# Substitutions in a minibinder against aspartate racemase

The target is a bacterial aspartate racemase.

Target sequence: MTAEKILEKGLKNIALLGTKYTMEQDFYKSKLIEKGINVIIPDKNDIEIINKVIYDELCLGTINSNSKKKFLEIVDKLRSKGAEGIILGCTEIGLLIKNEDTDVPLFDTAVIHAEEAAIYSIL

Starting binder sequence: MWRIFREAVRIAAREGRGYRFKYKEASYTVALAFLKALYRNGRISRRFIRDFKRYASRQENLTFDDYVRAIYDFGERRLRHQ

Modelled complex:
């Protein structure tokens, strides 16, 4: 689980990026909070920017350097609010920003789930 | 090693069914992450991943289910020995 990977690194303050629906939904956030993880989401304007880039660019296969810059600026704001790591609730975001682009660890939920499937088969 | 590989693929297929309609490019990223995890755990070779990448580079618009089927076929041919 994504929460377990976060806790293994000793992190407690985590930003969530995804579609607007994902970032505003309480279900996923409440599961993280239940495990002792504080969840930070972007402010309203940044949520709209992220959502628009996902649907208008990333879902269409377009990687735009201006959009990458905006995302990294949003990441910096989240760090200043205490974010120690970032959950990518939408794998398409990982096409735009990568671990080498930021000092903050990125946790892609679908990627982690696939990795767990490979590991779980051993147990 | 075939039995363990096959079970991992079945788990990935079952749990990943919701990915088929999300995003084309994301399907490959997730499939590759699965393969890399299998490699780290000694279930496949680096050559397996290289060959899969070559196959995938010739494809367009594959779903996650399509990638899982290809991975199964690769494993059956390479790991299932009589």
């Amino acid at each position: 689980m994504t929460a377990e990977k976060i806790l293994e690194k000793g992190l407690k303050n985590i930003a969530l990026l995804g579609t607007k629906y994902t970032m505003e939904q309480d279900f996923y956030k409440s599961k993280l909070i239940e495990k002792g993880i504080n969840v930070i989401i972007p402010d309203k304007n940044d949520i709209e920017i992220i959502n628009k880039v996902i649907y208008d660019e990333l879902c269409l296969g377009t990687i735009n350097s201006n959009s990458k810059k905006k995302f990294l600026e949003i990441v910096d704001k989240l760090r200043s609010k205490g974010a120690e790591g970032i959950i990518l609730g939408c794998t398409e975001i990982g096409l735009l920003i990568k671990n080498e682009d930021t000092d903050v660890p990125l946790f892609d939920t679908a990627v982690i789930h696939a990795e767990e499937a490979a590991i779980y088969s051993i147990l | 090693m075939w039995r363990i590989f096959r079970e991992a693929v079945r788990i990935a297929a079952r749990e990943g069914r919701g990915y088929r309609f999300k995003y084309k490019e994301a399907s490959y990223t997730v499939a590759l992450a699965f393969l890399k995890a299998l490699y780290r755990n000694g279930r496949i070779s680096r050559r397996f991943i290289r060959d899969f990448k070559r196959y995938a580079s010739r494809q367009e618009n594959l779903t996650f289910d399509d990638y899982v089927r290809a991975i199964y076929d690769f494993g059956e041919r390479r790991l299932r020995h009589q």

All structures and binding outcomes here are predictions from modeled complexes, not measurements.

## A12→F

Binder residue A12 lies in helix 1. Its contacts are unknown, because the starting design cannot be placed reliably on the target. Against this first parent, A12→F is predicted to make a far better binder. The complex takes on a defined arrangement, with F12 against target A114. Alanine's small side chain probably leaves a shallow nonpolar surface for the ring to cover. The mutant becomes the parent.

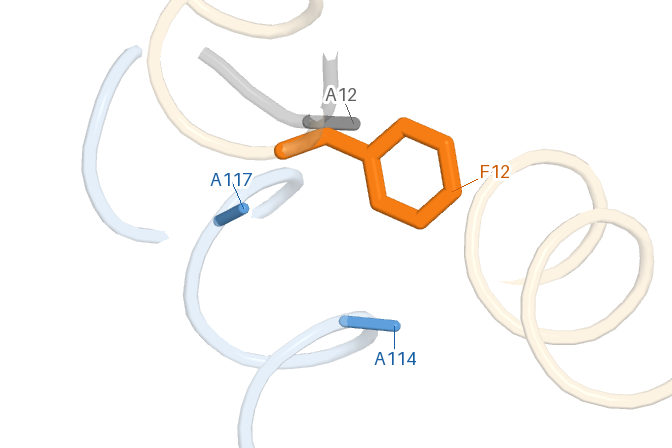
A12→F near target A114 and A117, with the old side chain in gray, the new one in orange and target residues in blue. In every panel, a dashed line is a polar contact in that particular model; a bond that most other predictions lack is treated as absent in the text.

## R43→V

R43, in a binder loop, only grazes target I122. Compared with the parent, R43→V is predicted to reduce affinity. Valine makes equally slight contact. Elsewhere, binder F21 meets target T91, but binder Y19 loses its hydrogen bond to the target T109 backbone and binder K22 stops packing against target E92. The local contacts do not explain the decline. R43 is retained.

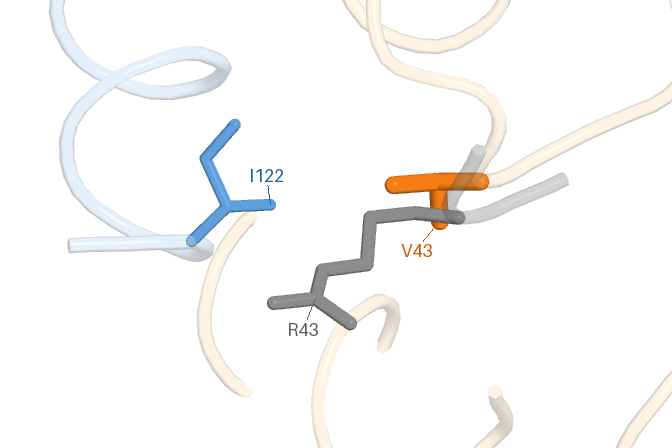
R43→V beside target I122.

## Y19→R

The binder's loop residue Y19 rests against target T109, A110 and H113, hydrogen bonding to H113 and the T109 backbone. The Y19→R mutant's predicted binding underperforms the parent's. Arginine still hydrogen bonds to T109 and H113, but the backbone bond and the packing against H113 are gone. Its positive charge or flexibility may suit this site poorly. Y19 stays.

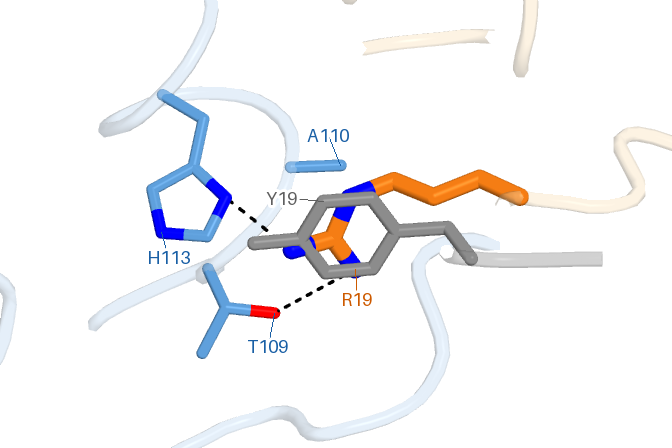
Y19→R with target T109, A110 and H113.

## K22→R

In the same binder loop, K22 lies against target Y55, C59 and E92, and its backbone hydrogen bonds to E92. Once K22→R is made, the modeled interaction is about as strong as in the parent. Arginine keeps only the C59 contact and the backbone bond, which suggests that lysine's other contacts are dispensable or compensated. The substitution is not carried forward.

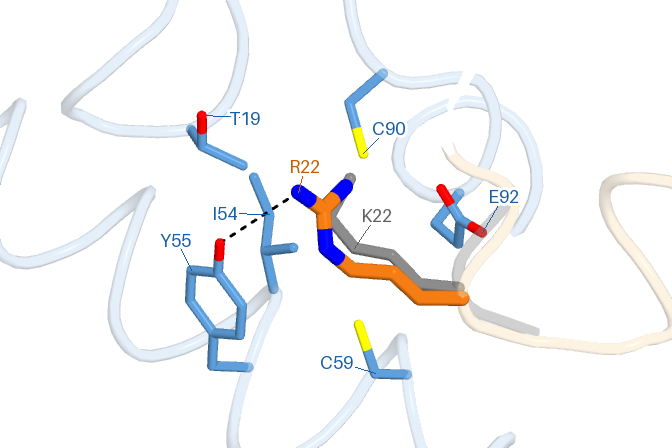
K22→R among target residues including Y55, C59 and E92.

## Y23→S

The next loop residue, Y23, touches target C59, L60 and G61 and also bonds to E92 through its backbone. With Y23→S, the binder is expected to bind more strongly than the parent. Serine keeps the backbone bond and sits against C59 and E92, while binder N41 gains contact with target I119. A small side chain may let the loop settle more comfortably. This mutant becomes the parent.

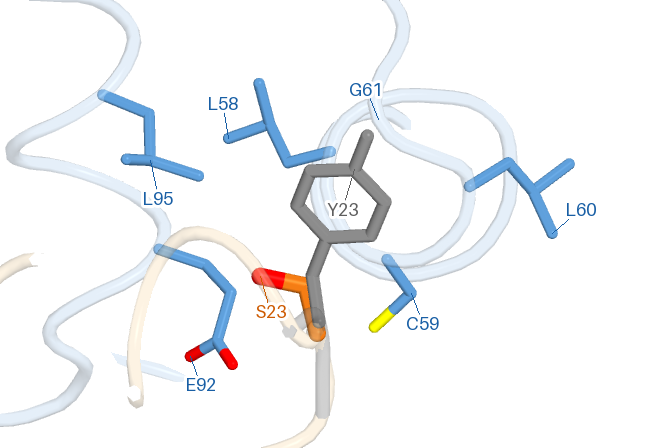
Y23→S with target L58 through G61, E92 and L95.

## E7→R

E7, in binder helix 1, contacts target S121. Against the parent, E7→R is predicted to leave binding essentially unchanged. Arginine touches the same serine, although binder N41 loses target I119. Tolerance of a charge reversal suggests that charge matters little here. The parent keeps E7.

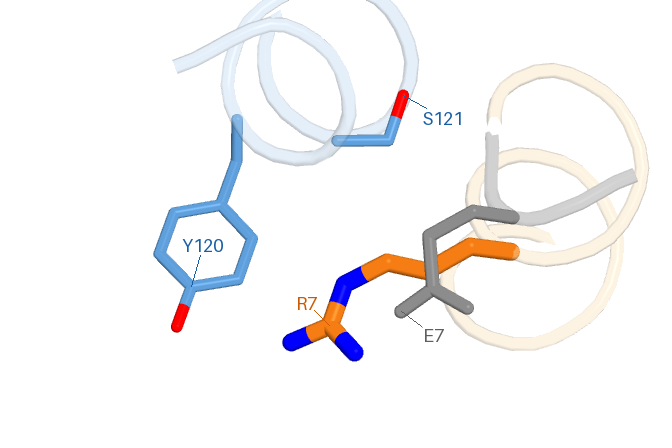
E7→R beside target Y120 and S121.

## Y19→E

Binder Y19 still lies against target T109, A110 and H113, with hydrogen bonds to H113 and the T109 backbone. Compared with the parent, Y19→E is predicted to roughly preserve affinity. Glutamate touches A110 and bonds to H113 but gives up T109. Neither the aromatic ring nor the T109 bond appears essential, so losing them is unlikely to be the whole explanation for the arginine result. The parent is unchanged.

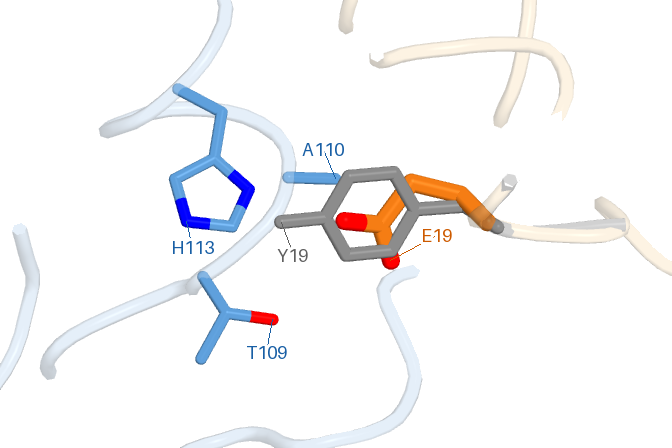
Y19→E with target T109, A110 and H113.

## Y19→I

Here a branched hydrocarbon replaces binder Y19, the hydrogen bond partner of target T109 and H113. The Y19→I mutant's computed binding parallels the parent's. Isoleucine touches only target A110, which binder F21 no longer reaches. Even the H113 bond seems dispensable in this parent, perhaps because such bonds must compete with water. Y19 is again retained.

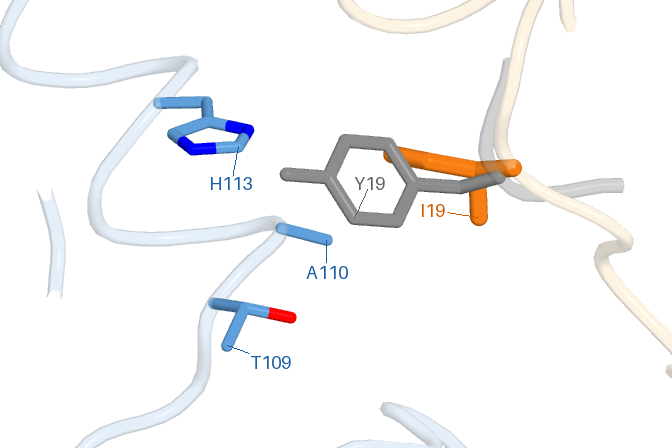
Y19→I with target T109, A110 and H113.

## S23→F

S23 in the binder loop contacts target C59 and E92 and makes a backbone hydrogen bond to the latter. Once S23→F is made, the predicted interaction is weaker than the parent's. Phenylalanine keeps these contacts and adds target L60, G61 and L95, but binder Y19 loses its bond to the target T109 backbone. Like the original tyrosine, the ring may displace the loop: touching more residues need not mean fitting better. S23 stays.

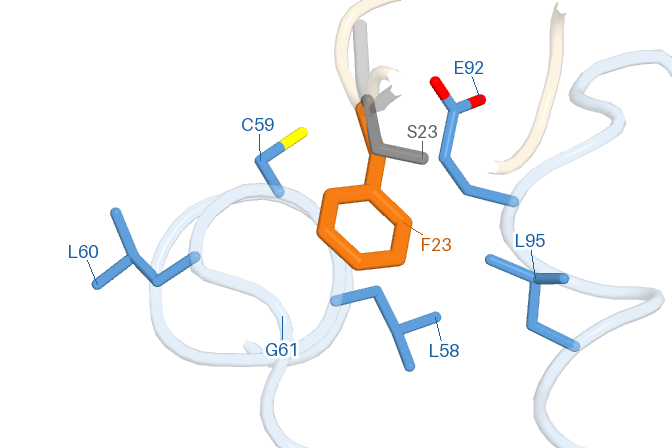
S23→F with target L58 through G61, E92 and L95.

## F34→W

F34, in binder helix 2, covers A114, A117 and A118 on a target helix. Given F34→W, the binder is predicted to hold the target more tightly than the parent does. Tryptophan lies over A114 and A118. New hydrogen bonds join binder S23 to target E92 and binder R43 to the target I122 backbone, while binder Y19 leaves target T109. The broader ring probably suits the flat alanine patch, though the accompanying shifts may also contribute. The mutant becomes the parent.

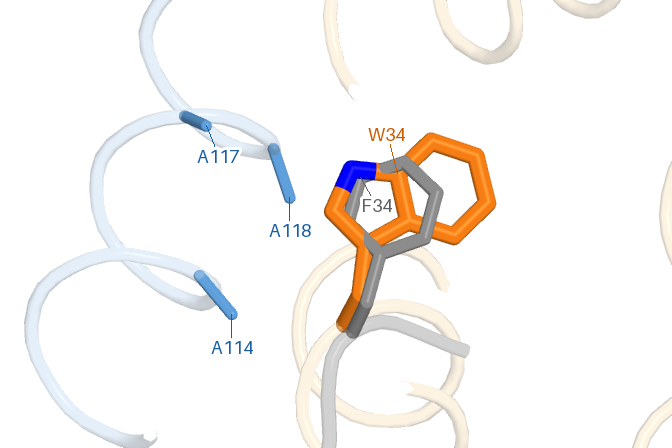
F34→W with target A114, A117 and A118.

## F21→L

The binder's loop residue F21 rests on target T91 and A110. Against the parent, F21→L is predicted to give a comparable binder. Leucine reaches only T91. Binder F12 and V30 lose target contacts, while binder I4, E15 and Y19 gain some, and these changes may cancel. F21 is retained.

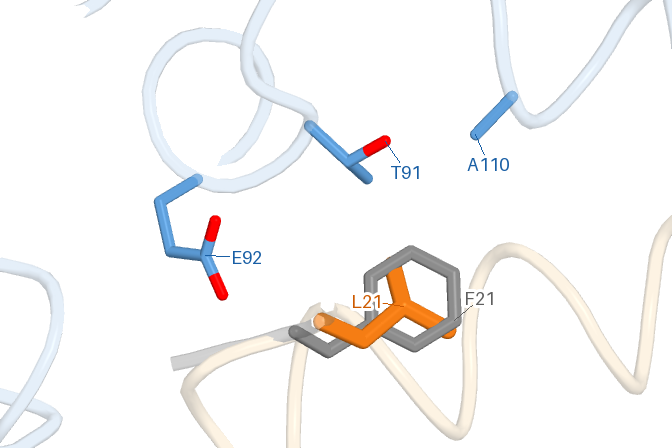
F21→L with target T91, E92 and A110.

## Y19→Q

In the current parent, Y19 touches target A110 and H113 and hydrogen bonds to H113 and the A114 backbone. Relative to this parent, Y19→Q is predicted to lower affinity. Glutamine merely brushes A110 and H113, although binder E15 now bonds to that histidine. Since isoleucine is tolerated with little contact in the previous parent, lost contacts alone do not explain the result, and the change of parent may matter. Y19 stays.

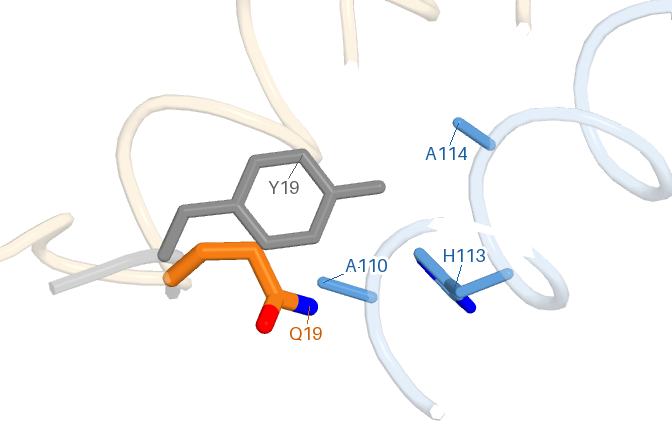
Y19→Q with target A110, H113 and A114.

## G16→M

G16, in binder helix 1, makes no consistent contact with the target. The G16→M mutant's predicted binding outperforms the parent's. Methionine reaches target A110, H113 and A114. Binder E15 gains hydrogen bonds to H113 and binder T29 meets target T91, while binder S23 keeps only its backbone bond to target E92. Methionine probably fills a nonpolar gap, and it also favors a helix more than glycine does. This mutant becomes the parent.

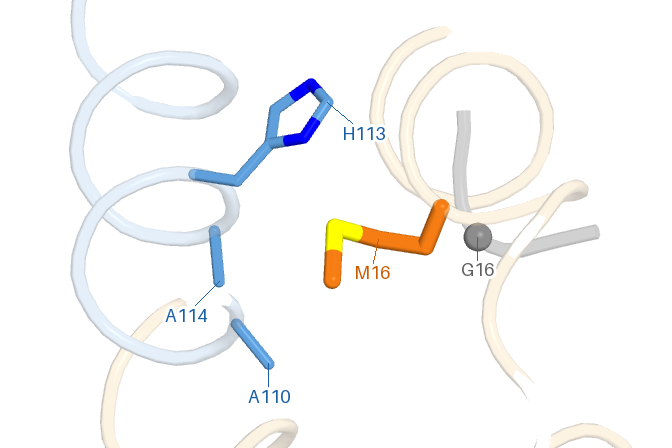
G16→M with target A110, H113 and A114.

## M16→D

Aspartate now replaces binder M16, which lies against target A110, H113 and A114. Once M16→D is made, the modeled interaction is severely undermined relative to the parent, and the binder can no longer be positioned reliably. A likely reason is the cost of stripping water from a carboxylate to set it against a largely nonpolar surface. Aspartate is also a poor helix former. M16 is retained.

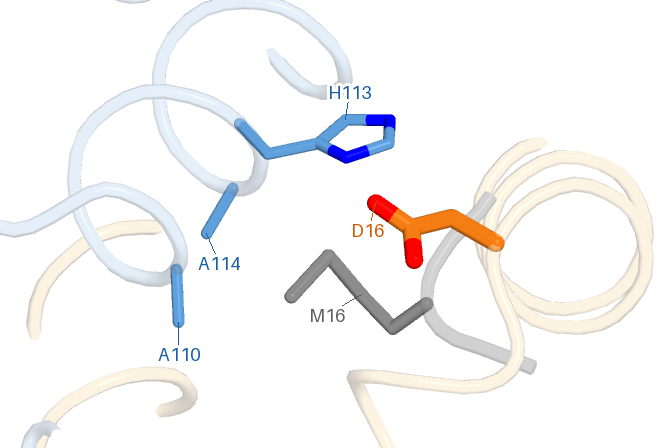
M16→D, with the mutant superimposed on the parent's pose, near target A110, H113 and A114.

## F12→V

F12, in binder helix 1, rests against target A114. With F12→V, the binder is expected to bind less strongly than the parent. Valine touches target A117 instead. Binder E15 loses its side-chain bond to target H113, and binder T29 leaves target T91. Valine, like the original alanine, is probably too small to cover this surface as the ring does. F12 stays.

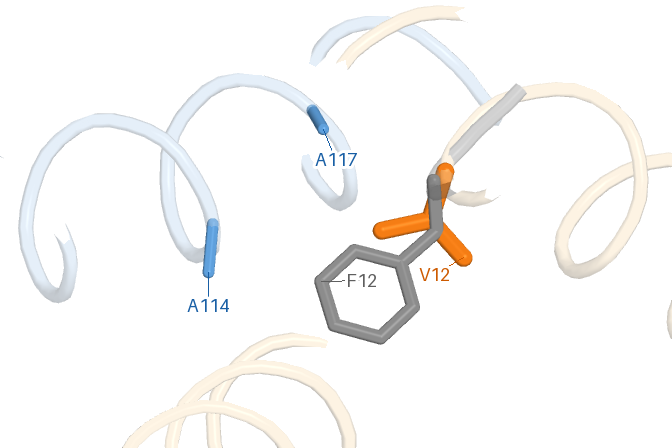
F12→V near target A114 and A117.

## E15→W

E15, in binder helix 1, touches target A117 and hydrogen bonds to target H113 through both side chain and backbone. Against the parent, E15→W is predicted to leave binding about the same. Tryptophan keeps the backbone bond and spreads over target M1, H113, E116, A117 and Y120. The added packing may only offset the loss of side-chain bonds to H113 from binder positions 15 and 19. E15 is retained.

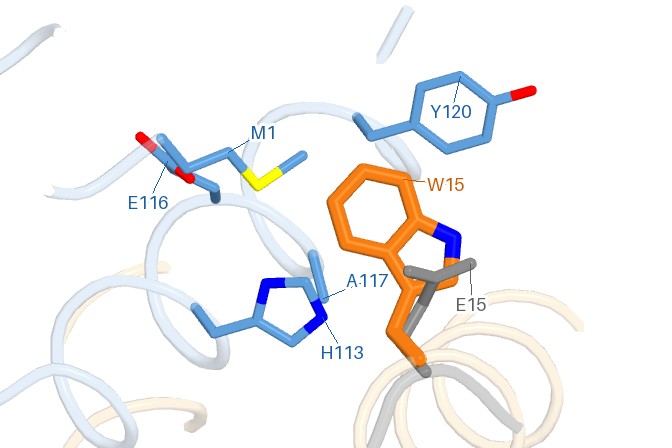
E15→W with target M1, H113, E116, A117 and Y120.

## S23→L

Binder S23 now touches target C59 and keeps its backbone bond to target E92. Compared with the parent, S23→L is predicted to reduce affinity. Leucine preserves the bond but lies against target G61 and E92, and the neighboring binder K22 stops packing against target Y55 and E92. Together with tyrosine and phenylalanine, this points to bulk, aromatic or not, as the difficulty. S23 stays.

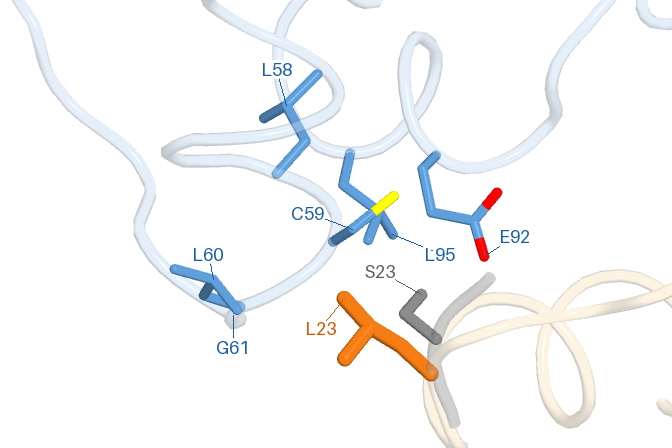
S23→L with target L58 through G61, E92 and L95.

## A37→F

A37, in binder helix 2, sits against target E115. The A37→F mutant's computed binding falls short of the parent's. The ring reaches target A118, I119 and I122, but binder R40 loses its salt bridge to E115, binder L38 leaves A118, and binder E15 loses its backbone bond to target H113. The larger residue may wedge closely fitted helices apart. A37 is retained.

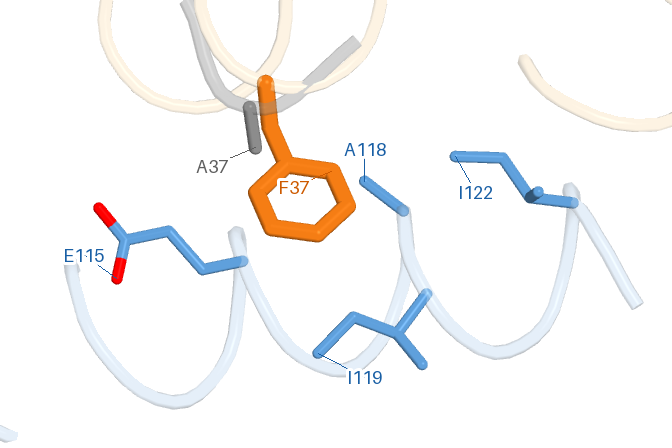
A37→F with target E115, A118, I119 and I122.

## A12→F, G16→M, Y23→S and F34→W together

The best design of the series carries these four substitutions and is predicted to bind far better than the starting design.

Final binder sequence: MWRIFREAVRIFAREMRGYRFKSKEASYTVALAWLKALYRNGRISRRFIRDFKRYASRQENLTFDDYVRAIYDFGERRLRHQ

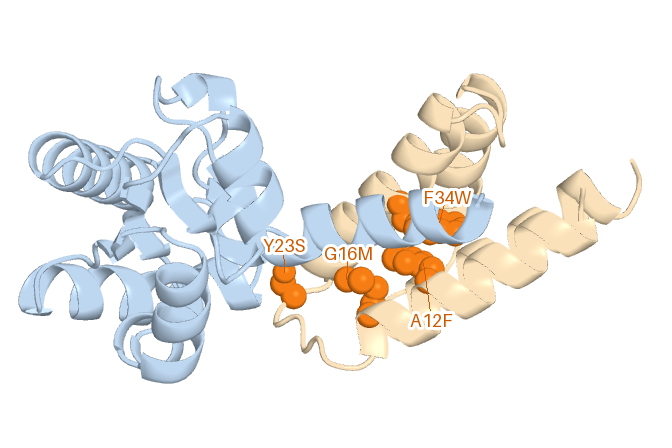
The final complex, with the target in pale blue, the binder in pale orange and side chains that differ from the start as orange spheres.

## What the target wants from a binder

The predictions favor large nonpolar side chains over the target's helical face of A110, A114, A117 and A118. Phenylalanine at binder position 12, methionine at 16 and tryptophan at 34 do best among the residues tried. Small residues at 12 are disfavored, and aspartate at 16 strongly so.

Elsewhere the models favor small residues. Serine at binder position 23 surpasses every bulkier alternative tried, in a loop where residues 22 and 23 bond to target E92 through their backbones. Alanine at 37 surpasses phenylalanine, perhaps because it lets binder R40 reach target E115. Arginine is preferred to valine at binder position 43, for unclear reasons.

Binder positions 7, 15, 21 and 22 each accept the substitution tried without predicted gain. Tyrosine remains a sound choice at 19, where glutamate and isoleucine are tolerated but arginine and glutamine are disfavored. Overall, the predictions favor covering the target's alanine-rich face while avoiding bulk that adds contacts at the expense of neighboring ones.